# Shaping a minibinder for flagellar assembly protein H

The target is flagellar assembly protein H from Lachnoanaerobaculum.

Target sequence: MSAMTGDTIFEKSIENTKIKEAHYMCDVIHAMIDEGVERGIQEGLQMGIQKGKLEGIQEGIQKGKLEGIQEGIQKGKLEGANIIIRLYEILLNEGSMDKLKRATKDEAYRYELLKEYHLI

Starting binder sequence: SSIAALIKALNKQALKVVEEFEKAIKKQKKKSGKRRRRSQKRKTQAIMIAFKKKLLTKLKKIVG

Predicted structure:
């Protein structure tokens, strides 16, 4: 194989694309996580207000908010990852290796596939 | 530790396994040369099945 200089430039371009894909996936996962994060925030807020009413409502709200946000992020993280694994499982069962390979590299394409297969 | 890091790890592993599969198919075609079409199809399917199992196992391990 002989395209060493071109491969290096291509590799740097791929790395930049992967960084953008992570940003896009973070945005897409943000949308998918928002439901879990919103629920965790609501539950944490209600518990914090209820517990801190007489003792330090501000402290209770802050603690419940932090715990709810953290739990929502963890749940969304797991749900987002499992949804992507489910997509890849479907593509494997179809034998769609070209789609699978592109989906690992292209966040926008991955998002469209998730919609196409009704996973989001 | 972040969602972006988790997704990045998933996709890195998935891409690595897919590239290994492509290399295995290319190597098998090179060795086969003028092999009968049916025999080559069976070997390709066997490689596909093994890589499907490998990929799913590795991705599920990453998620925990």

Every structure here is a computed model and every binding outcome a prediction, with nothing measured.

## The binder's second helix

What happens with L59R+V63L, at two binder residues that rest against target I85 and A81, respectively?

This step is predicted to diminish binding sharply, and the starting design remains the parent sequence. The binder can no longer be placed reliably on the target. A charged arginine facing nonpolar I85 is a plausible cause, though the two mutations are not separated.

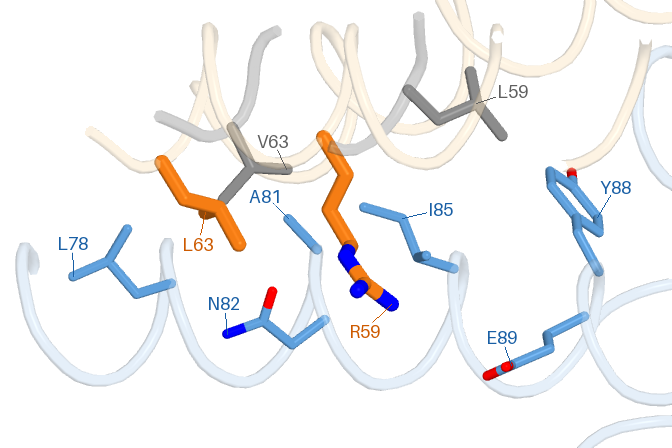
L59R+V63L laid onto the parent's pose, with old side chains in gray, new ones in orange, and target L78, A81, N82, I85, Y88 and E89 in blue. The close-ups each come from a single predicted structure, whose polar contacts are dashed; only those that persist from model to model count as bonds in the text.

How does L55W fare, where the binder's leucine lies against target L92?

It is predicted to diminish binding and is dropped. The tryptophan only grazes target Y88, and binder K52 also loses its contact with L92. The broad ring may be too bulky to settle where leucine fits.

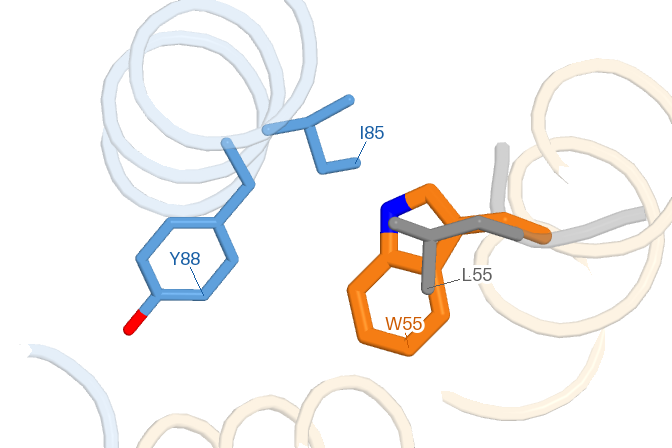
L55W near target I85 and Y88, with the old binder laid onto the new pose.

Does Q45K matter, at a glutamine with no lasting target contact?

Predicted binding is essentially unchanged, so the parent sequence stays. The lysine makes no lasting contact either, which probably explains the result. Binder K52 gains a contact with target E89, to no evident benefit.

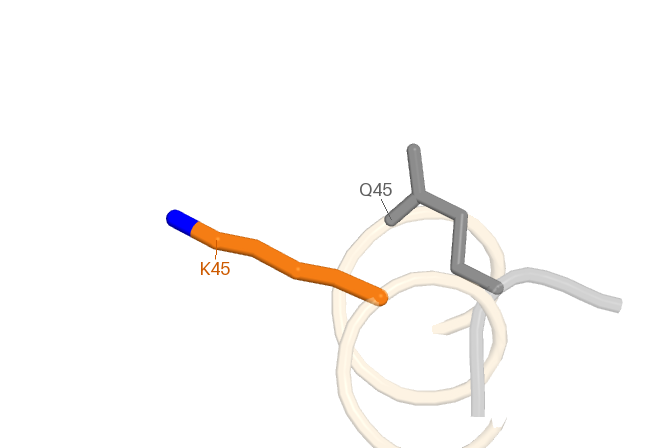
Q45K, with no target residue close enough to be drawn.

## Both helices along the target's helical face

What comes of I3R+L59K, which replaces the binder residues touching target K77 and I85?

The pair is predicted to diminish binding greatly and is discarded. No dependable bound arrangement emerges. Arginine could be repelled by K77, and lysine could pay a price for shedding water beside I85, so either may be responsible.

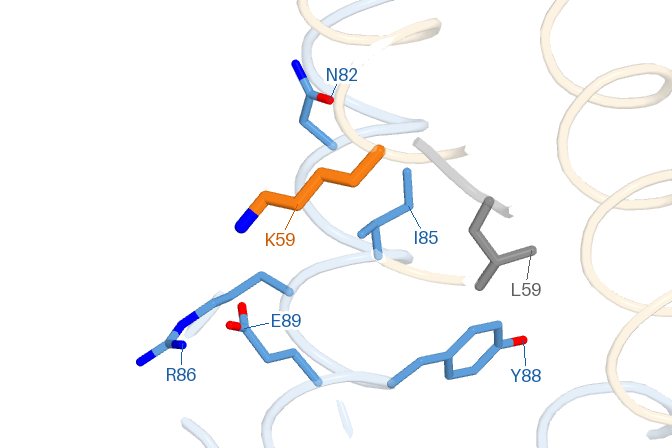
L59K laid onto the parent's pose, near target N82, I85, R86, Y88 and E89.

And I3L+L10I, where binder I3 meets target K77 and binder L10 meets target A81 and I85?

This step is predicted to boost binding, and both mutations enter the parent sequence. L3 keeps K77 and adds target G80, while I10 keeps both partners and adds target Y88. Leucine and isoleucine differ only in where they branch, so the gain probably reflects a closer fit, though neither mutation can be credited alone.

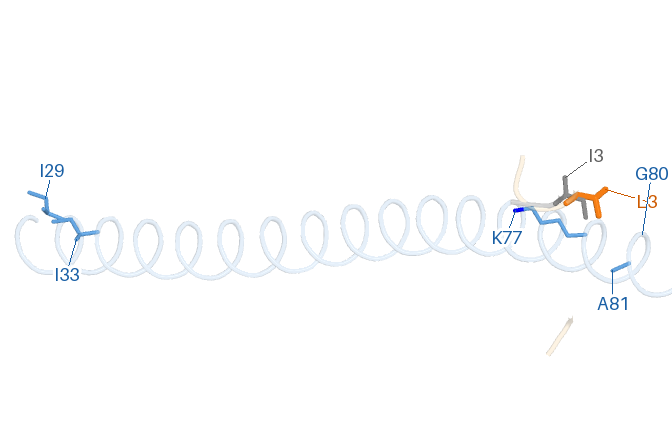
I3L with target I29, I33, K77, G80 and A81.

What does L6E+L59W do, with binder L6 just brushing target K77 and binder L59 seated on target I85?

It is predicted to diminish binding and is not kept. E6 lightly touches target K77 and A81, and W59 contacts I85 and target Y88. Those contacts do not explain the loss. The binder does stay docked, unlike with arginine or lysine at 59, hinting that this position tolerates bulk better than charge.

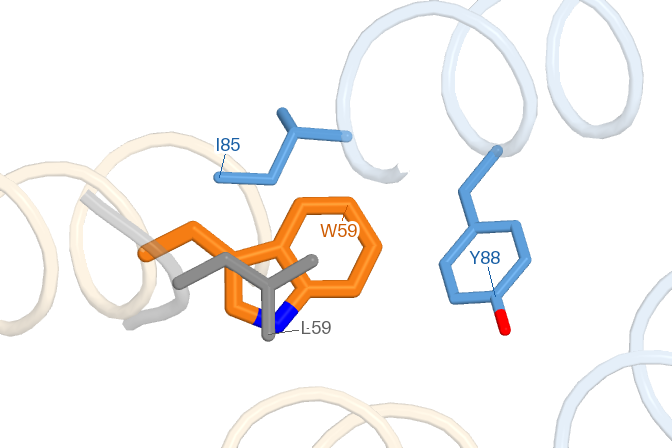
L59W beside target I85 and Y88.

How about L3S+V18M, where binder L3 contacts target K77 and G80, and binder V18 contacts target L100 and K101?

Predicted binding holds about level, and the parent sequence is retained. S3 only skims K77, while M18 keeps its partners and adds target T104. Elsewhere, binder F51 gains target L92 and M97, and binder K52 forms a hydrogen bond to the L92 backbone. Binder E22 no longer sits near the like charge of target D98, but binder A14 and M48 lose target Y88 and M97, respectively. Gains and losses may simply cancel.

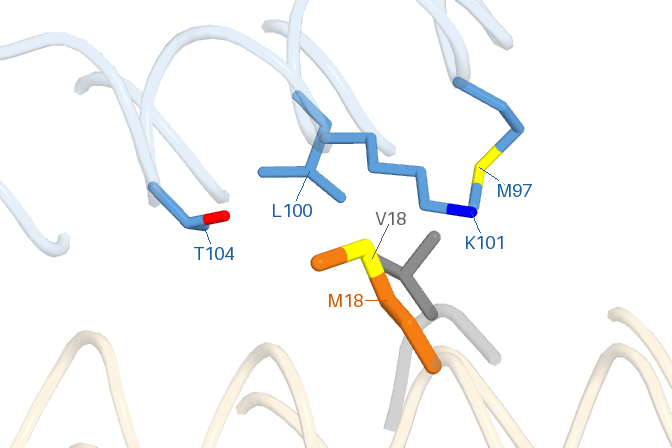
V18M among target M97, L100, K101 and T104.

What follows from V63F, at a valine that now leans on target I85?

The mutation is predicted to diminish binding severely and is set aside. The phenylalanine contacts target L78 and A81 instead, and the binder shifts on the target. The ring seems too large to fit in the original arrangement.

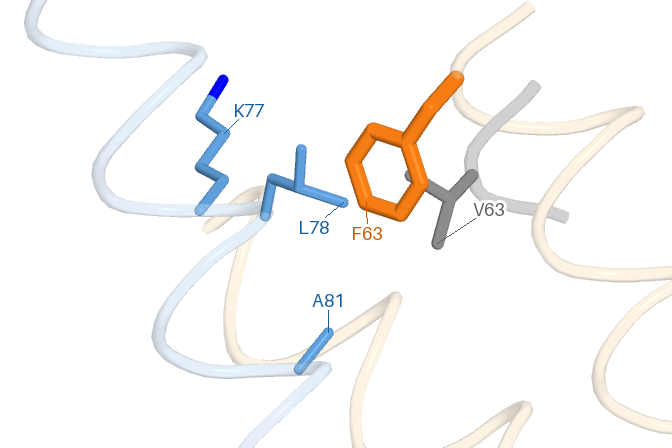
V63F near target K77, L78 and A81, with the old binder laid onto the new pose.

What is the effect of M48K+L59E, at binder residues lying against target M97 and I85?

Together they are predicted to diminish binding steeply, so neither is kept. The model gives no trustworthy placement. Both mutations put charge against nonpolar side chains. Positive and negative residues at 59 have now accompanied large losses, suggesting a need for a hydrocarbon side chain, although each comes with a second mutation.

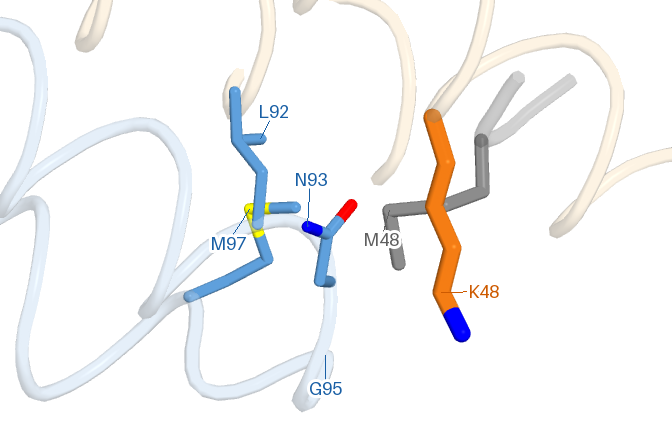
M48K laid onto the parent's pose, near target L92, N93, G95 and M97.

## Around target Y88 and T104

How does the design respond to L6R+A14V, where binder L6 grazes target K77 and binder A14 sits against target Y88?

The step is predicted to diminish binding, leaving the parent sequence in place. V14 reaches target Y88, L100 and T104, but R6 has no persistent contact and binder L3 loses K77. Both charged replacements at position 6 accompany losses, so the leucine may help support this end of the interface. Crowding by the valine is also possible.

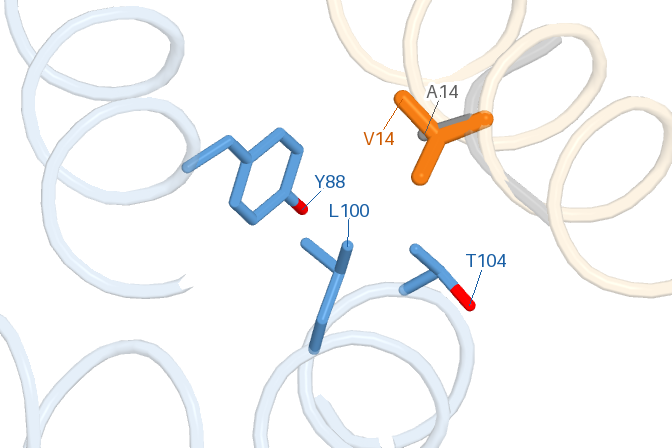
A14V with target Y88, L100 and T104.

What about N11E+L55F, given that binder N11 hydrogen-bonds to target Y88 and touches target T104, while binder L55 meets target L92?

This combination is predicted to diminish binding markedly and is dropped. The modeled complex is too uncertain for its contacts to be read. Glutamate adds charge and cannot donate a hydrogen bond as asparagine's side chain can. An aromatic ring at 55 may also hurt, as L55W suggests.

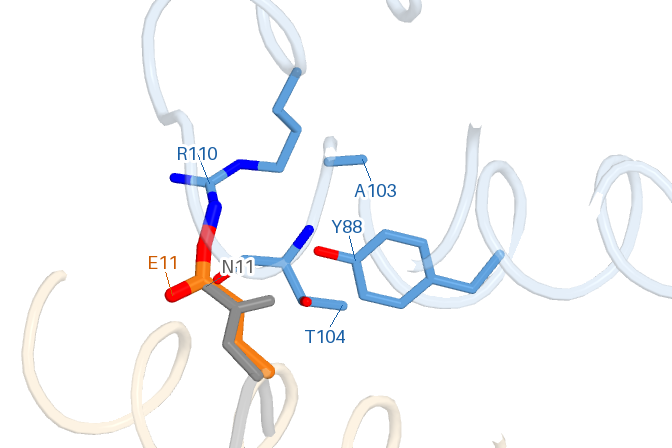
N11E with target Y88, A103, T104 and R110.

Where does I7L+N11F lead, changing the binder's contact with target I84 along with that same asparagine?

It is predicted to diminish binding by a wide margin and is not carried forward. No reliable docking is found. Phenylalanine is bulky and cannot reproduce the hydrogen bond to target Y88. The loss of N11 is common to this step and the previous one, making it the likelier cause, though I7L may contribute.

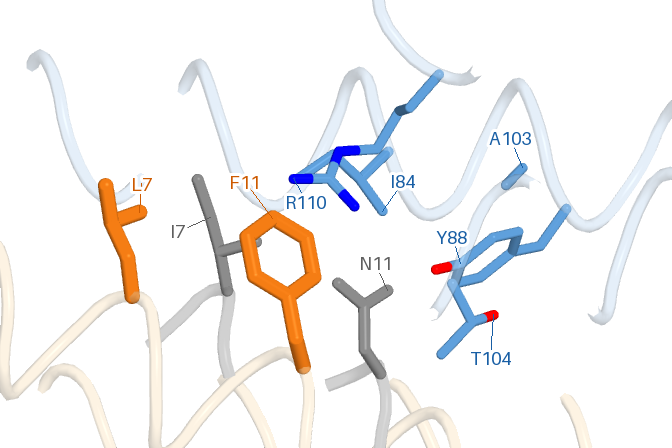
I7L+N11F with target I84, Y88, A103, T104 and R110.

What does I10R bring, at an isoleucine nestled among target A81, I85 and Y88?

On its own, it is predicted to diminish binding drastically, and isoleucine stays. The binder has no well-defined position on the target. A long, charged side chain probably finds neither room nor a compensating partner in this largely nonpolar patch.

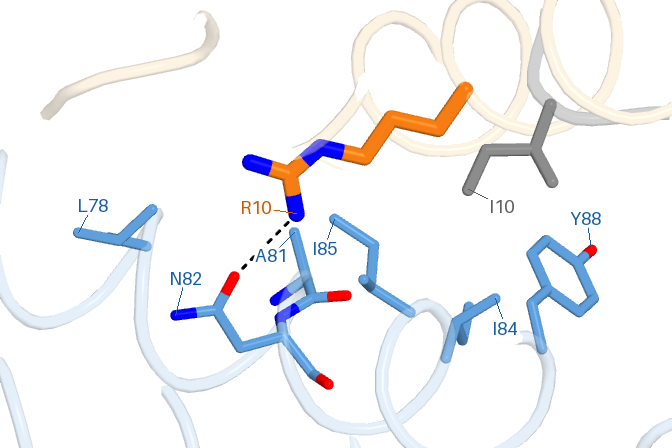
I10R laid onto the parent's pose, among target L78, A81, N82, I84, I85 and Y88.

## The edges of the interface

How does K60Y play out, where the binder's lysine makes only glancing contact with target I85?

It is predicted to boost binding and joins the parent sequence. The tyrosine settles against I85, probably covering that nonpolar side chain better than a flexible lysine can. Elsewhere, binder N11 gains a hydrogen bond to the backbone of target T104, binder V18 reaches target M97, and binder L55 reaches target Y88, suggesting a snugger fit overall.

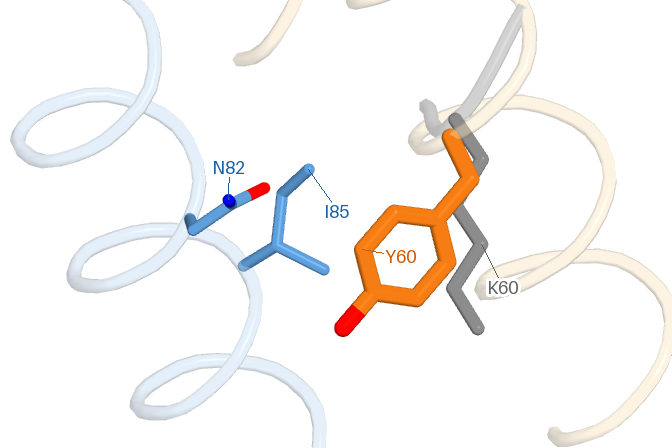
K60Y beside target N82 and I85.

What results from F21L+Q28A, when binder F21 touches target M97 and binder Q28 has no regular target partner?

The pair is predicted to boost binding, and both mutations are carried forward. L21 keeps M97, binder I25 now touches it too, and A28 stays out of steady contact. The smaller leucine may let the helix approach M97 more closely, while alanine may stabilize the helix itself. Their shares cannot be told apart.

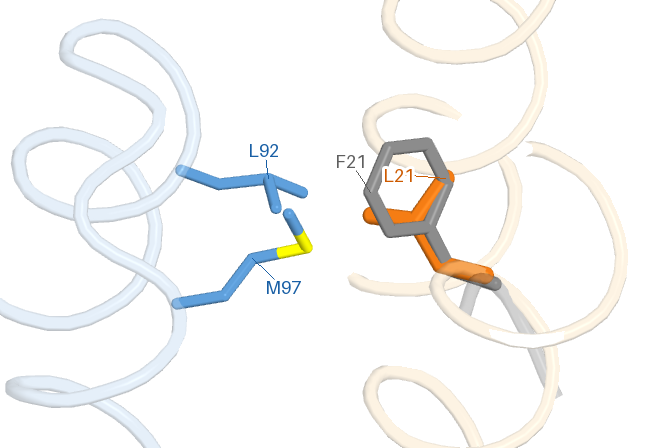
F21L beside target L92 and M97.

And Q40R+V63A, where binder Q40 has no consistent contact and binder V63 now lightly brushes target L78, A81, N82 and I85?

This step is predicted to diminish binding, so the parent sequence stands. R40 finds no steady partner and A63 brushes the same residues, leaving the loss unexplained by contacts. Alanine may fill the space less well, or arginine may add unhelpful charge to an already positive binder.

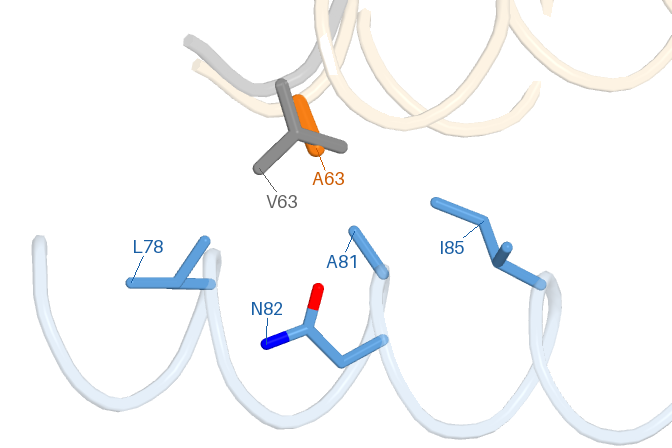
V63A with target L78, A81, N82 and I85.

## The interface as a whole

The best design carries I3L+L10I+F21L+Q28A+K60Y. Together these mutations are predicted to boost binding greatly over the start, and the interface is modeled with confidence.

Final binder sequence: SSLAALIKAINKQALKVVEELEKAIKKAKKKSGKRRRRSQKRKTQAIMIAFKKKLLTKLYKIVG

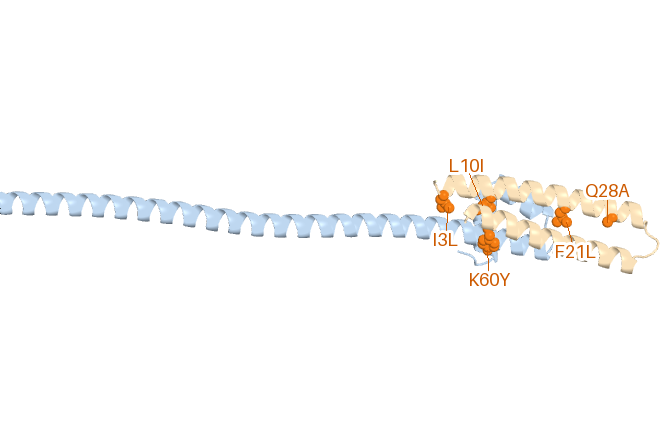
The final complex, with the target in pale blue, the binder in pale orange, and side chains that differ from the start as orange spheres.

What does this target want from a binder?

The predictions favor two helices presenting medium-sized nonpolar side chains. Binder I7, I10 and L59 cover the target patch of A81, I84, I85 and Y88, with binder Y60 adding a ring against I85 and binder L55 spanning target Y88 and L92. Binder V18, L21 and I25 form another cluster around target M97. Binder position 3 seems more forgiving, since serine is tolerated there alongside V18M.

Among polar residues, the predictions favor keeping binder N11, a compact, neutral side chain that hydrogen-bonds to target Y88 and the T104 backbone. The final model also has salt bridges from binder E22 to target K101 and from binder K52 to target E89, though no step tests them.

The clearest things to avoid are arginine at binder position 10, tryptophan at 55 and phenylalanine at 63. Paired mutations also argue against charge at 59 and, more tentatively, at 6. Overall, the predictions favor fine adjustments of shape in the nonpolar center and added nonpolar contact where the edge has room.